# Mutating a minibinder against OsmY

The target was the osmotically-inducible protein OsmY from Paraburkholderia, possibly a single domain of it.

Target sequence: MPTDASAQSQSIAASPARNRPDSELVRDVRRALARTPNLHSTAIHVQARRGVVTLTGWVPQRAQVQRAGSVARSVRGVRQVINHLNVRTRGASGH

Starting binder sequence: SNIEKKIKKFEKLLKKLAKGKDAKKVMEEVYEVLWEIMDMIEEEVDSPKEKRKYKRMLMKILKKYISKLSKKYADEVRFIYEYIEKHLN

Predicted structure:
Amino acid sequence: MPTDASAQSQSIAASPARNRPDSELVRDVRRALARTPNLHSTAIHVQARRGVVTLTGWVPQRAQVQRAGSVARSVRGVRQVINHLNVRTRGASGH
Amino acid sequence: SNIEKKIKKFEKLLKKLAKGKDAKKVMEEVYEVLWEIMDMIEEEVDSPKEKRKYKRMLMKILKKYISKLSKKYADEVRFIYEYIEKHLN
Repeated sequence: MPTDASAQSQSIAASPARNRPDSELVRDVRRALARTPNLHSTAIHVQARRGVVTLTGWVPQRAQVQRAGSVARSVRGVRQVINHLNVRTRGASGH
Repeated sequence: SNIEKKIKKFEKLLKKLAKGKDAKKVMEEVYEVLWEIMDMIEEEVDSPKEKRKYKRMLMKILKKYISKLSKKYADEVRFIYEYIEKHLN
């Protein structure tokens, strides 16, 4: 659903330093992670500070650590990703 | 304290998760509140003794509900328990 294009235009004008607000960046990264196939994003904690996104929490597979990092880096306004995700396979794969 | 209020909310969400209704949405809320609590502890608690108190409160709540949850959600809560044990110092 396309939302509110006029509100999107205002956010450009409201960002004079070209750095996106941290909360807007967090929201966009979470959305991108949630849309990514084969990525368990519920347990991912996303924090942003001045374009630096930090990922913490866990994913069930090693490949998902790299996938989450790549997705976060692709979000417009992200300058750096600090990827501290852990791999936890105990659930479906360990029993 | 505000941290204790959040911990009470966290426990209520785990209780709700154990009931099974809207479990996917409730699990998302569990993570959101957990991350808020951990951020608050890191930012606001100076005393190692008090930090250890909050850590023990969280771990006790998590352990209580692991046996009351379906396998899927028990596994996620077990990972949260291990994460807190390792990362909340």

All structures and outcomes here come from computed predictions of the interface, not from measurements of affinity.

1. The binder mutation F79M, in helix 4, was predicted to be beneficial relative to the starting design. Methionine lay against target W58 and R88, as phenylalanine had, and binder Y83 gained a contact with W58. The more flexible side chain may have let its neighbours settle around the tryptophan. This mutant became the running best.

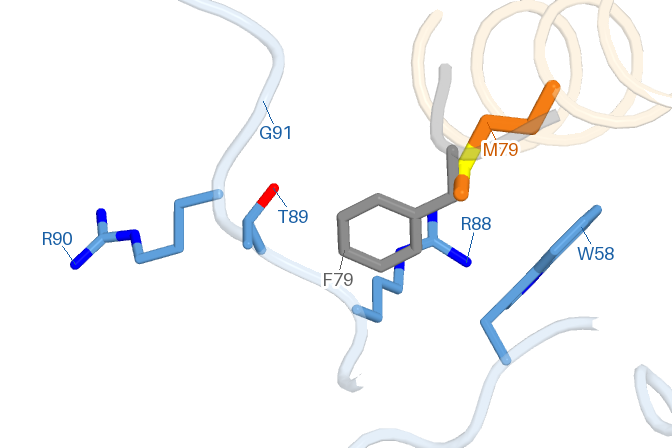
F79M beside target W58 and R88, with the old side chain in gray, the new one in orange and target residues in blue. Only one of the repeated predictions is pictured each time, with dashes for its possible hydrogen bonds; the text goes by what most predictions agree on, which may be fewer bonds.

2. Together, Y31D, D39E, E76M and Y83I gave a large predicted loss. In the running best, binder Y31 rested on target T42, A43 and W58, while binder D39 and E76 formed salt bridges with target R30 and R88, respectively. Binder Y83 hydrogen-bonded to target H45 and T56. The mutant could not be placed reliably on the target. Removing two aromatic rings and a charge pair was a plausible cause, but no single mutation could be blamed, and none was kept.

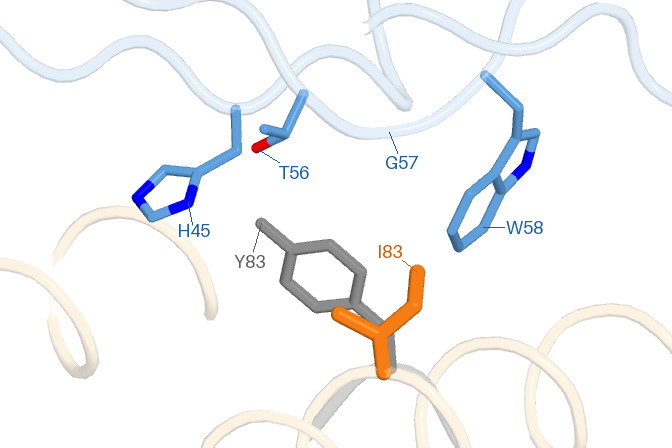
Y83I overlaid on the earlier design's pose, with target H45, T56, G57 and W58.

3. E28D, in helix 2, was predicted to be neutral. The shorter aspartate retained the contact with target T42 and added a hydrogen bond to it. Such a bond can bring little net benefit, since both partners give up bonds to water to form it. The running best kept E28.

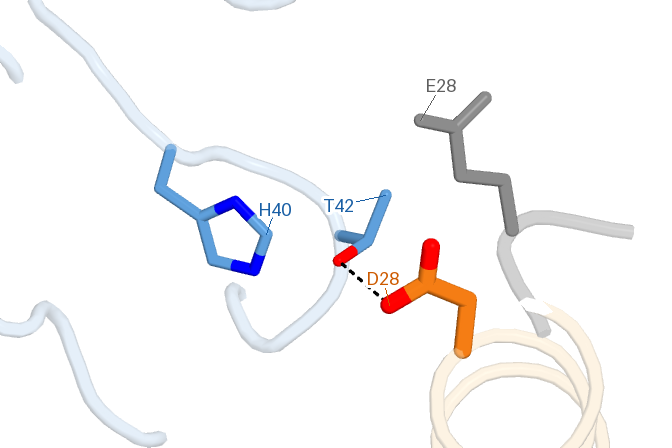
E28D near target H40 and T42.

4. Y31M left predicted binding about the same. Methionine covered target T42, A43 and W58, as tyrosine had, although the binder shifted on the target. This suggested that the patch did not strictly require an aromatic ring or a hydroxyl. The mutation was not carried forward.

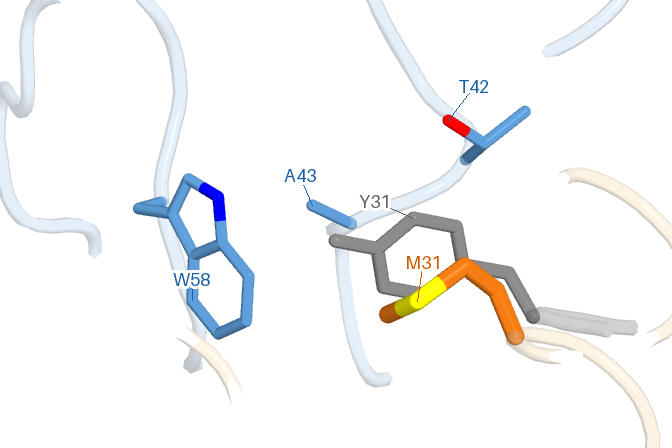
Y31M with target T42, A43 and W58.

5. The mutant carrying Y31L and E42R was a poorer predicted binder. It replaced both the tyrosine lying on target T42, A43 and W58 and a glutamate hydrogen-bonded to target Q47. No dependable model of the complex emerged, so the new contacts were unknown. Branched leucine may have fitted less well than tyrosine or flexible methionine, but this mutant alone could not separate the two mutations. The running best stood.

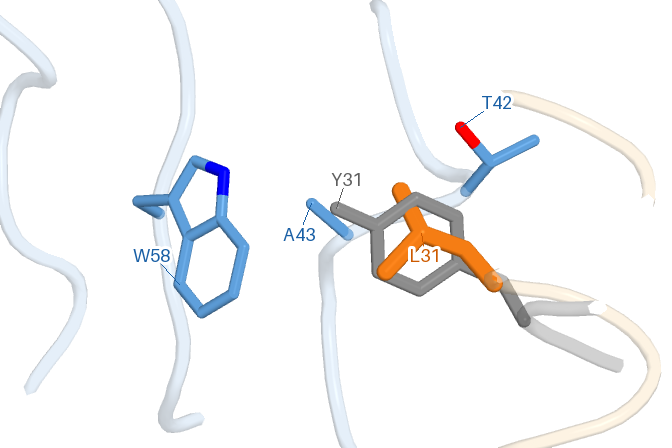
Y31L alongside target T42, A43 and W58.

6. E42R with E43D was predicted to stabilize the complex. Binder position 42 lost its hydrogen bond to target Q47 and brought a positive charge near target R49, while binder position 43 had no lasting contact before or after. These contacts did not explain the gain. Because E42R was tolerated here, Y31L became the likelier cause of the previous loss. Both E42R and E43D entered the running best.

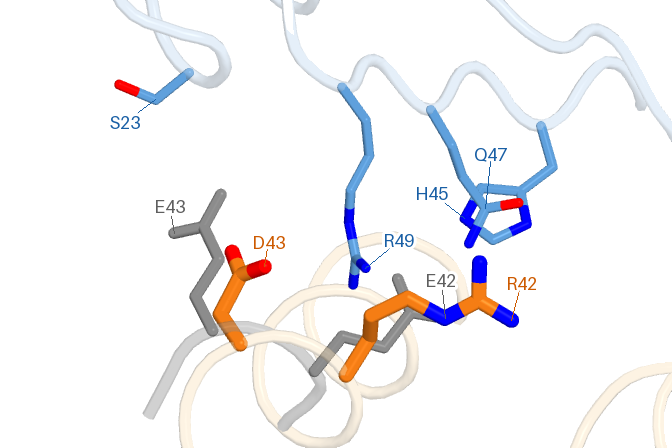
E42R and E43D with target H45, Q47 and R49.

7. The combination of N2L, W35M, K71P and D75E was predicted to be strongly deleterious. Binder N2 and K71 had made no consistent contact, and D75 only grazed target R90. Binder W35, however, had lain against target A43, I44 and H45 and hydrogen-bonded to the backbone of target T42 and I44. Methionine lacks both the broad ring and its NH donor, making W35M the leading suspect, although a proline in helix 4 might also have contributed. The mutant had no well-defined binding mode and was discarded.

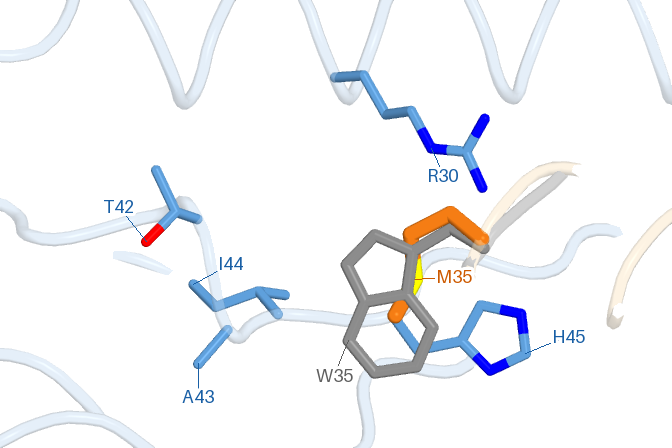
W35M superimposed on the earlier design's pose, with target T42, A43, I44 and H45.

8. E28D, Y31H, E32A and M79R together produced a large predicted gain. Binder D28 added a hydrogen bond to target T42. The smaller H31 stayed on target T42 and A43 but no longer reached W58, and binder position 32 remained without a regular contact. Binder R79 lay along target W58 and R88, despite sharing the charge of R88. Elsewhere, binder E76 now touched and hydrogen-bonded to target W58, and binder R42 was no longer close to target R49. A better arrangement around W58 may have underlain the gain, but no one mutation could be credited, and E28D alone had been neutral earlier. All four were carried into the running best.

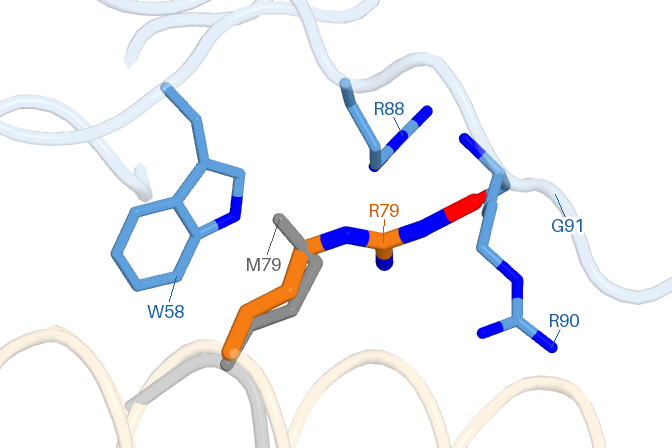
M79R next to target W58, R88, R90 and G91.

9. K71P had essentially no predicted effect. Neither lysine nor proline at this helix 4 position engaged the target consistently. Proline often disrupts helices, so its tolerance here strengthened the suspicion that W35M had harmed mutant 7. The running best retained K71.

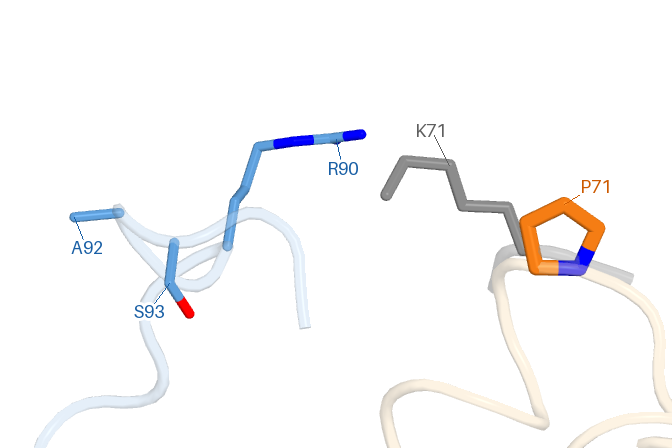
K71P in relation to target R90, A92 and S93.

10. For D28N, H31K, R42N and R79D, the predicted effect was strongly negative. Binder D28 and H31 had both contacted target T42, binder R42 had only brushed target Q47, and binder R79 had covered target W58 and R88. Aspartate might seem a natural partner for R88, but it is probably too short to supply the packing that phenylalanine, methionine and arginine had provided. With four mutations and no trustworthy placement of the mutant, that explanation remained tentative. None was adopted.

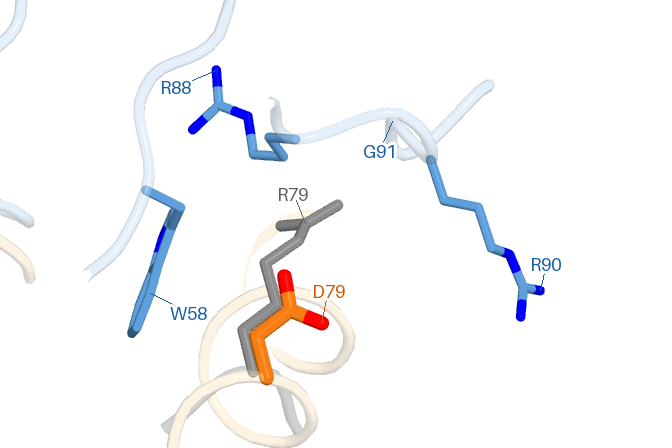
R79D laid over the earlier design's pose, beside target W58 and R88.

11. D28T and Y83S were predicted to destabilize the complex greatly. Binder D28 had hydrogen-bonded to target T42. Binder Y83 had spread its ring over target T56, G57 and W58 while hydrogen-bonding to H45 and T56. Serine keeps a hydroxyl but has neither the ring nor the reach, so Y83S probably mattered, though D28T could not be excluded. The mutant's position on the target was uncertain, and the running best was unchanged.

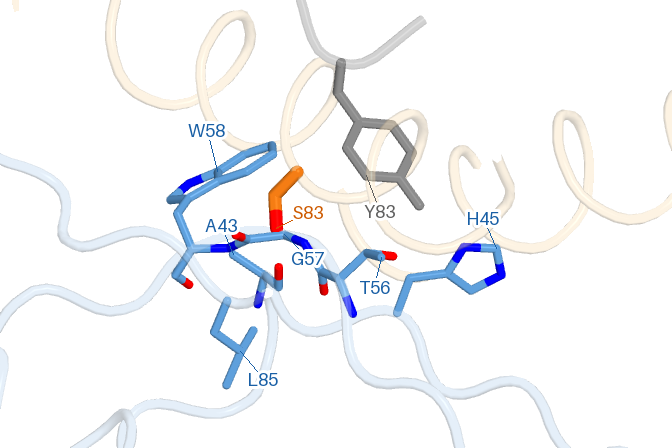
Y83S mapped onto the earlier design's pose, with target H45, T56, G57 and W58.

12. H31W alone made a much poorer predicted binder. Histidine had fitted against target T42 and A43, whereas the tryptophan mutant yielded no reliable docked structure. The double ring was perhaps too bulky for a site that had accommodated histidine, tyrosine and methionine. H31 was retained.

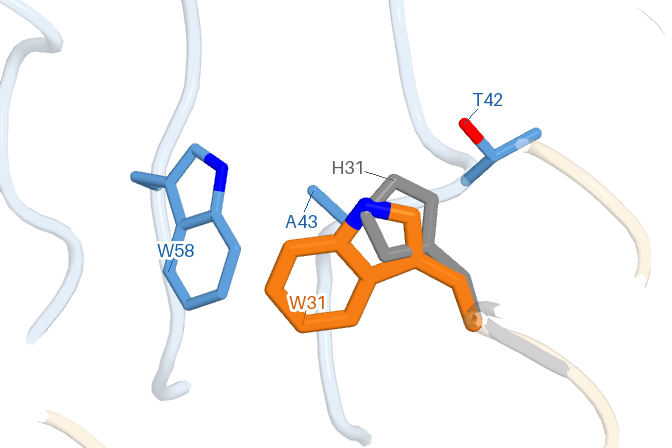
H31W overlaid on the earlier design's pose, near target T42, A43 and W58.

13. K12R, in helix 1, was predicted to be neutral. The swap preserved the positive charge, and neither side chain made a persistent contact with the target, so there was presumably little for it to alter. It was not kept.

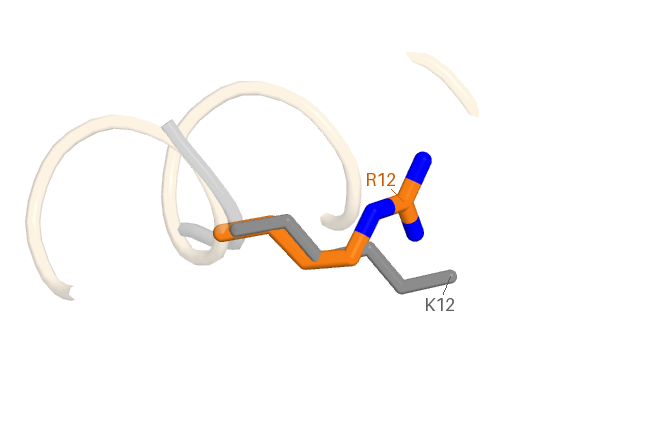
K12R, with no target residue near enough to be drawn.

14. A large predicted loss followed from D28E, H31Y, R79H and H87K. Binder E28 still touched target T42 but lacked the hydrogen bond, Y31 reached target W58 again, and H79 stayed against target W58 and R88. Binder H87 had rested on target T56, whereas lysine only skimmed T56 and Q47. The binder also shifted, and its E76 lost both packing and hydrogen bonding with target W58. Undoing much of the arrangement from mutant 8 was a likely cause, with the weaker contact at position 87 possibly adding to it. The running best stood.

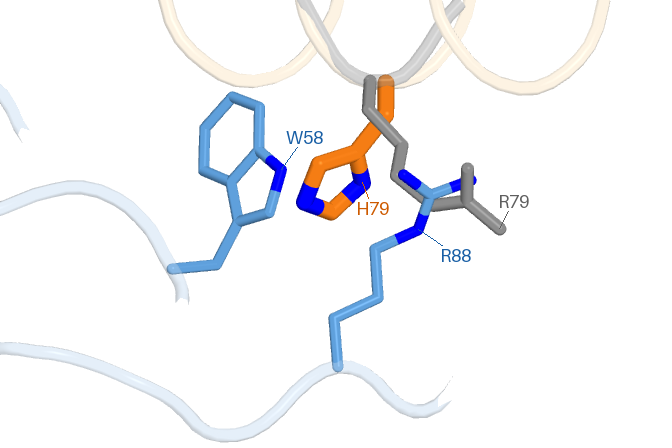
R79H with target W58 and R88, the old binder superimposed on the new pose.

15. A32S, R42S, K71P and R79W were jointly predicted to be highly deleterious. Binder positions 32 and 71 still had no stable contact, and S42 lost a faint one with target Q47. Binder W79 lay against target W58 and R88, but binder E76 lost its hold on W58, and binder D28 lost its hydrogen bond to target T42. Since K71P alone had been neutral, one reasonable inference was that the bulky tryptophan disturbed the fit around W58, though the serines were not tested separately. The mutant was set aside.

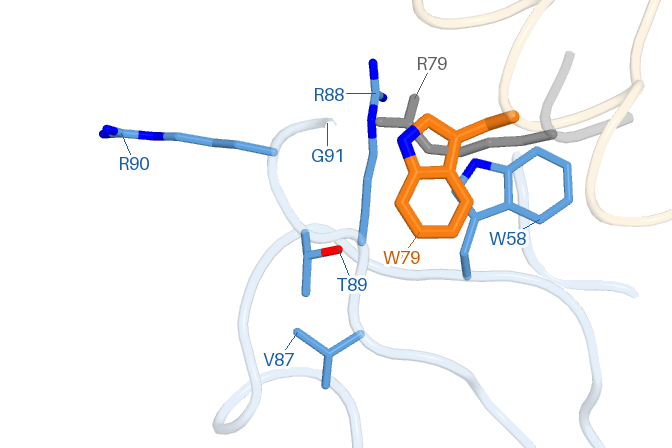
R79W among target W58, V87, R88 and R90.

16. With K72R and E76P, the predicted effect was large and negative. Binder R72 gained only a glancing contact with target H95. Proline at binder position 76 gave up the hydrogen bond and packing with target W58 and scarcely reached target A92, while binder Y83 lost contact with target G57. E76P was the more probable cause, as it removed an interacting side chain and may have distorted helix 4 where it met the target. Neither mutation was kept.

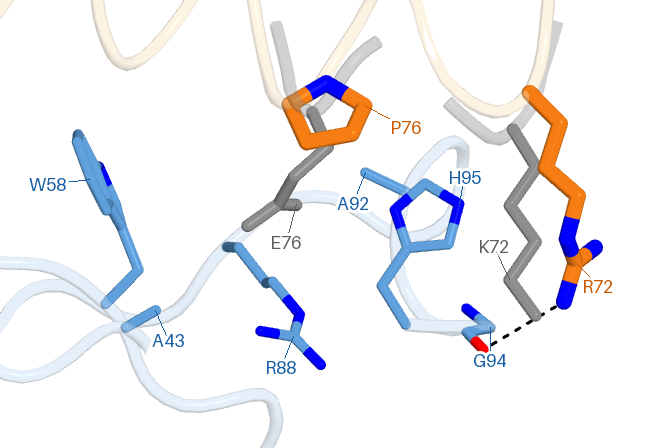
E76P and K72R with target W58, R88, A92 and H95.

The best design overall was mutant 8, a far better predicted binder than the starting design. It differed from the start by E28D, Y31H, E32A, E42R, E43D and F79R.

Final binder sequence: SNIEKKIKKFEKLLKKLAKGKDAKKVMDEVHAVLWEIMDMIRDEVDSPKEKRKYKRMLMKILKKYISKLSKKYADEVRRIYEYIEKHLN

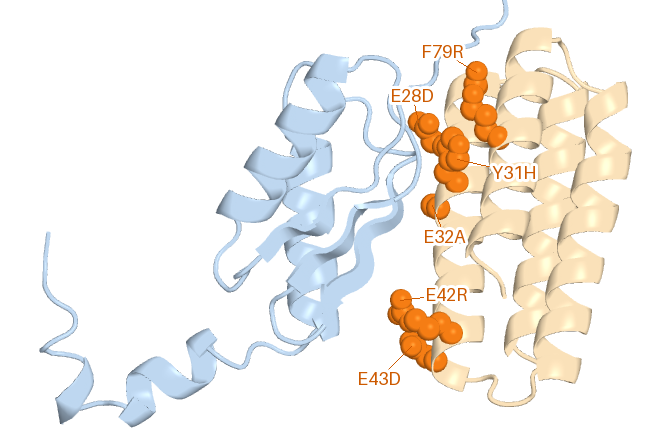
The whole final complex, with the target in pale blue, the binder in pale orange and side chains that differ from the start as orange spheres.

Against this target, the predictions favored an interface carried by binder helices 2 and 4. On helix 2, they favored a short hydrogen-bonding side chain at position 28 and a moderately sized one at position 31, with D28 on target T42 and H31 on target T42 and A43. Binder W35 supplied a broad ring and hydrogen bonding to the target backbone, and the acidic D39 paired with target R30 and H45, although neither position was mutated alone.

On helix 4, the favored side chains surrounded target W58: a hydrogen-bonding glutamate at 76, a long, flexible residue such as arginine or methionine at 79, the hydrophobic I80, and a tyrosine at 83 that also hydrogen-bonded to target H45 and T56. Binder H87 extended the contact with T56.

The predictions most directly disfavored tryptophan at binder position 31. Evidence from combined mutations also argued against leucine or a charged residue at 31, removing the rings of W35 or Y83, placing proline at 76, and putting aspartate, histidine or tryptophan at 79.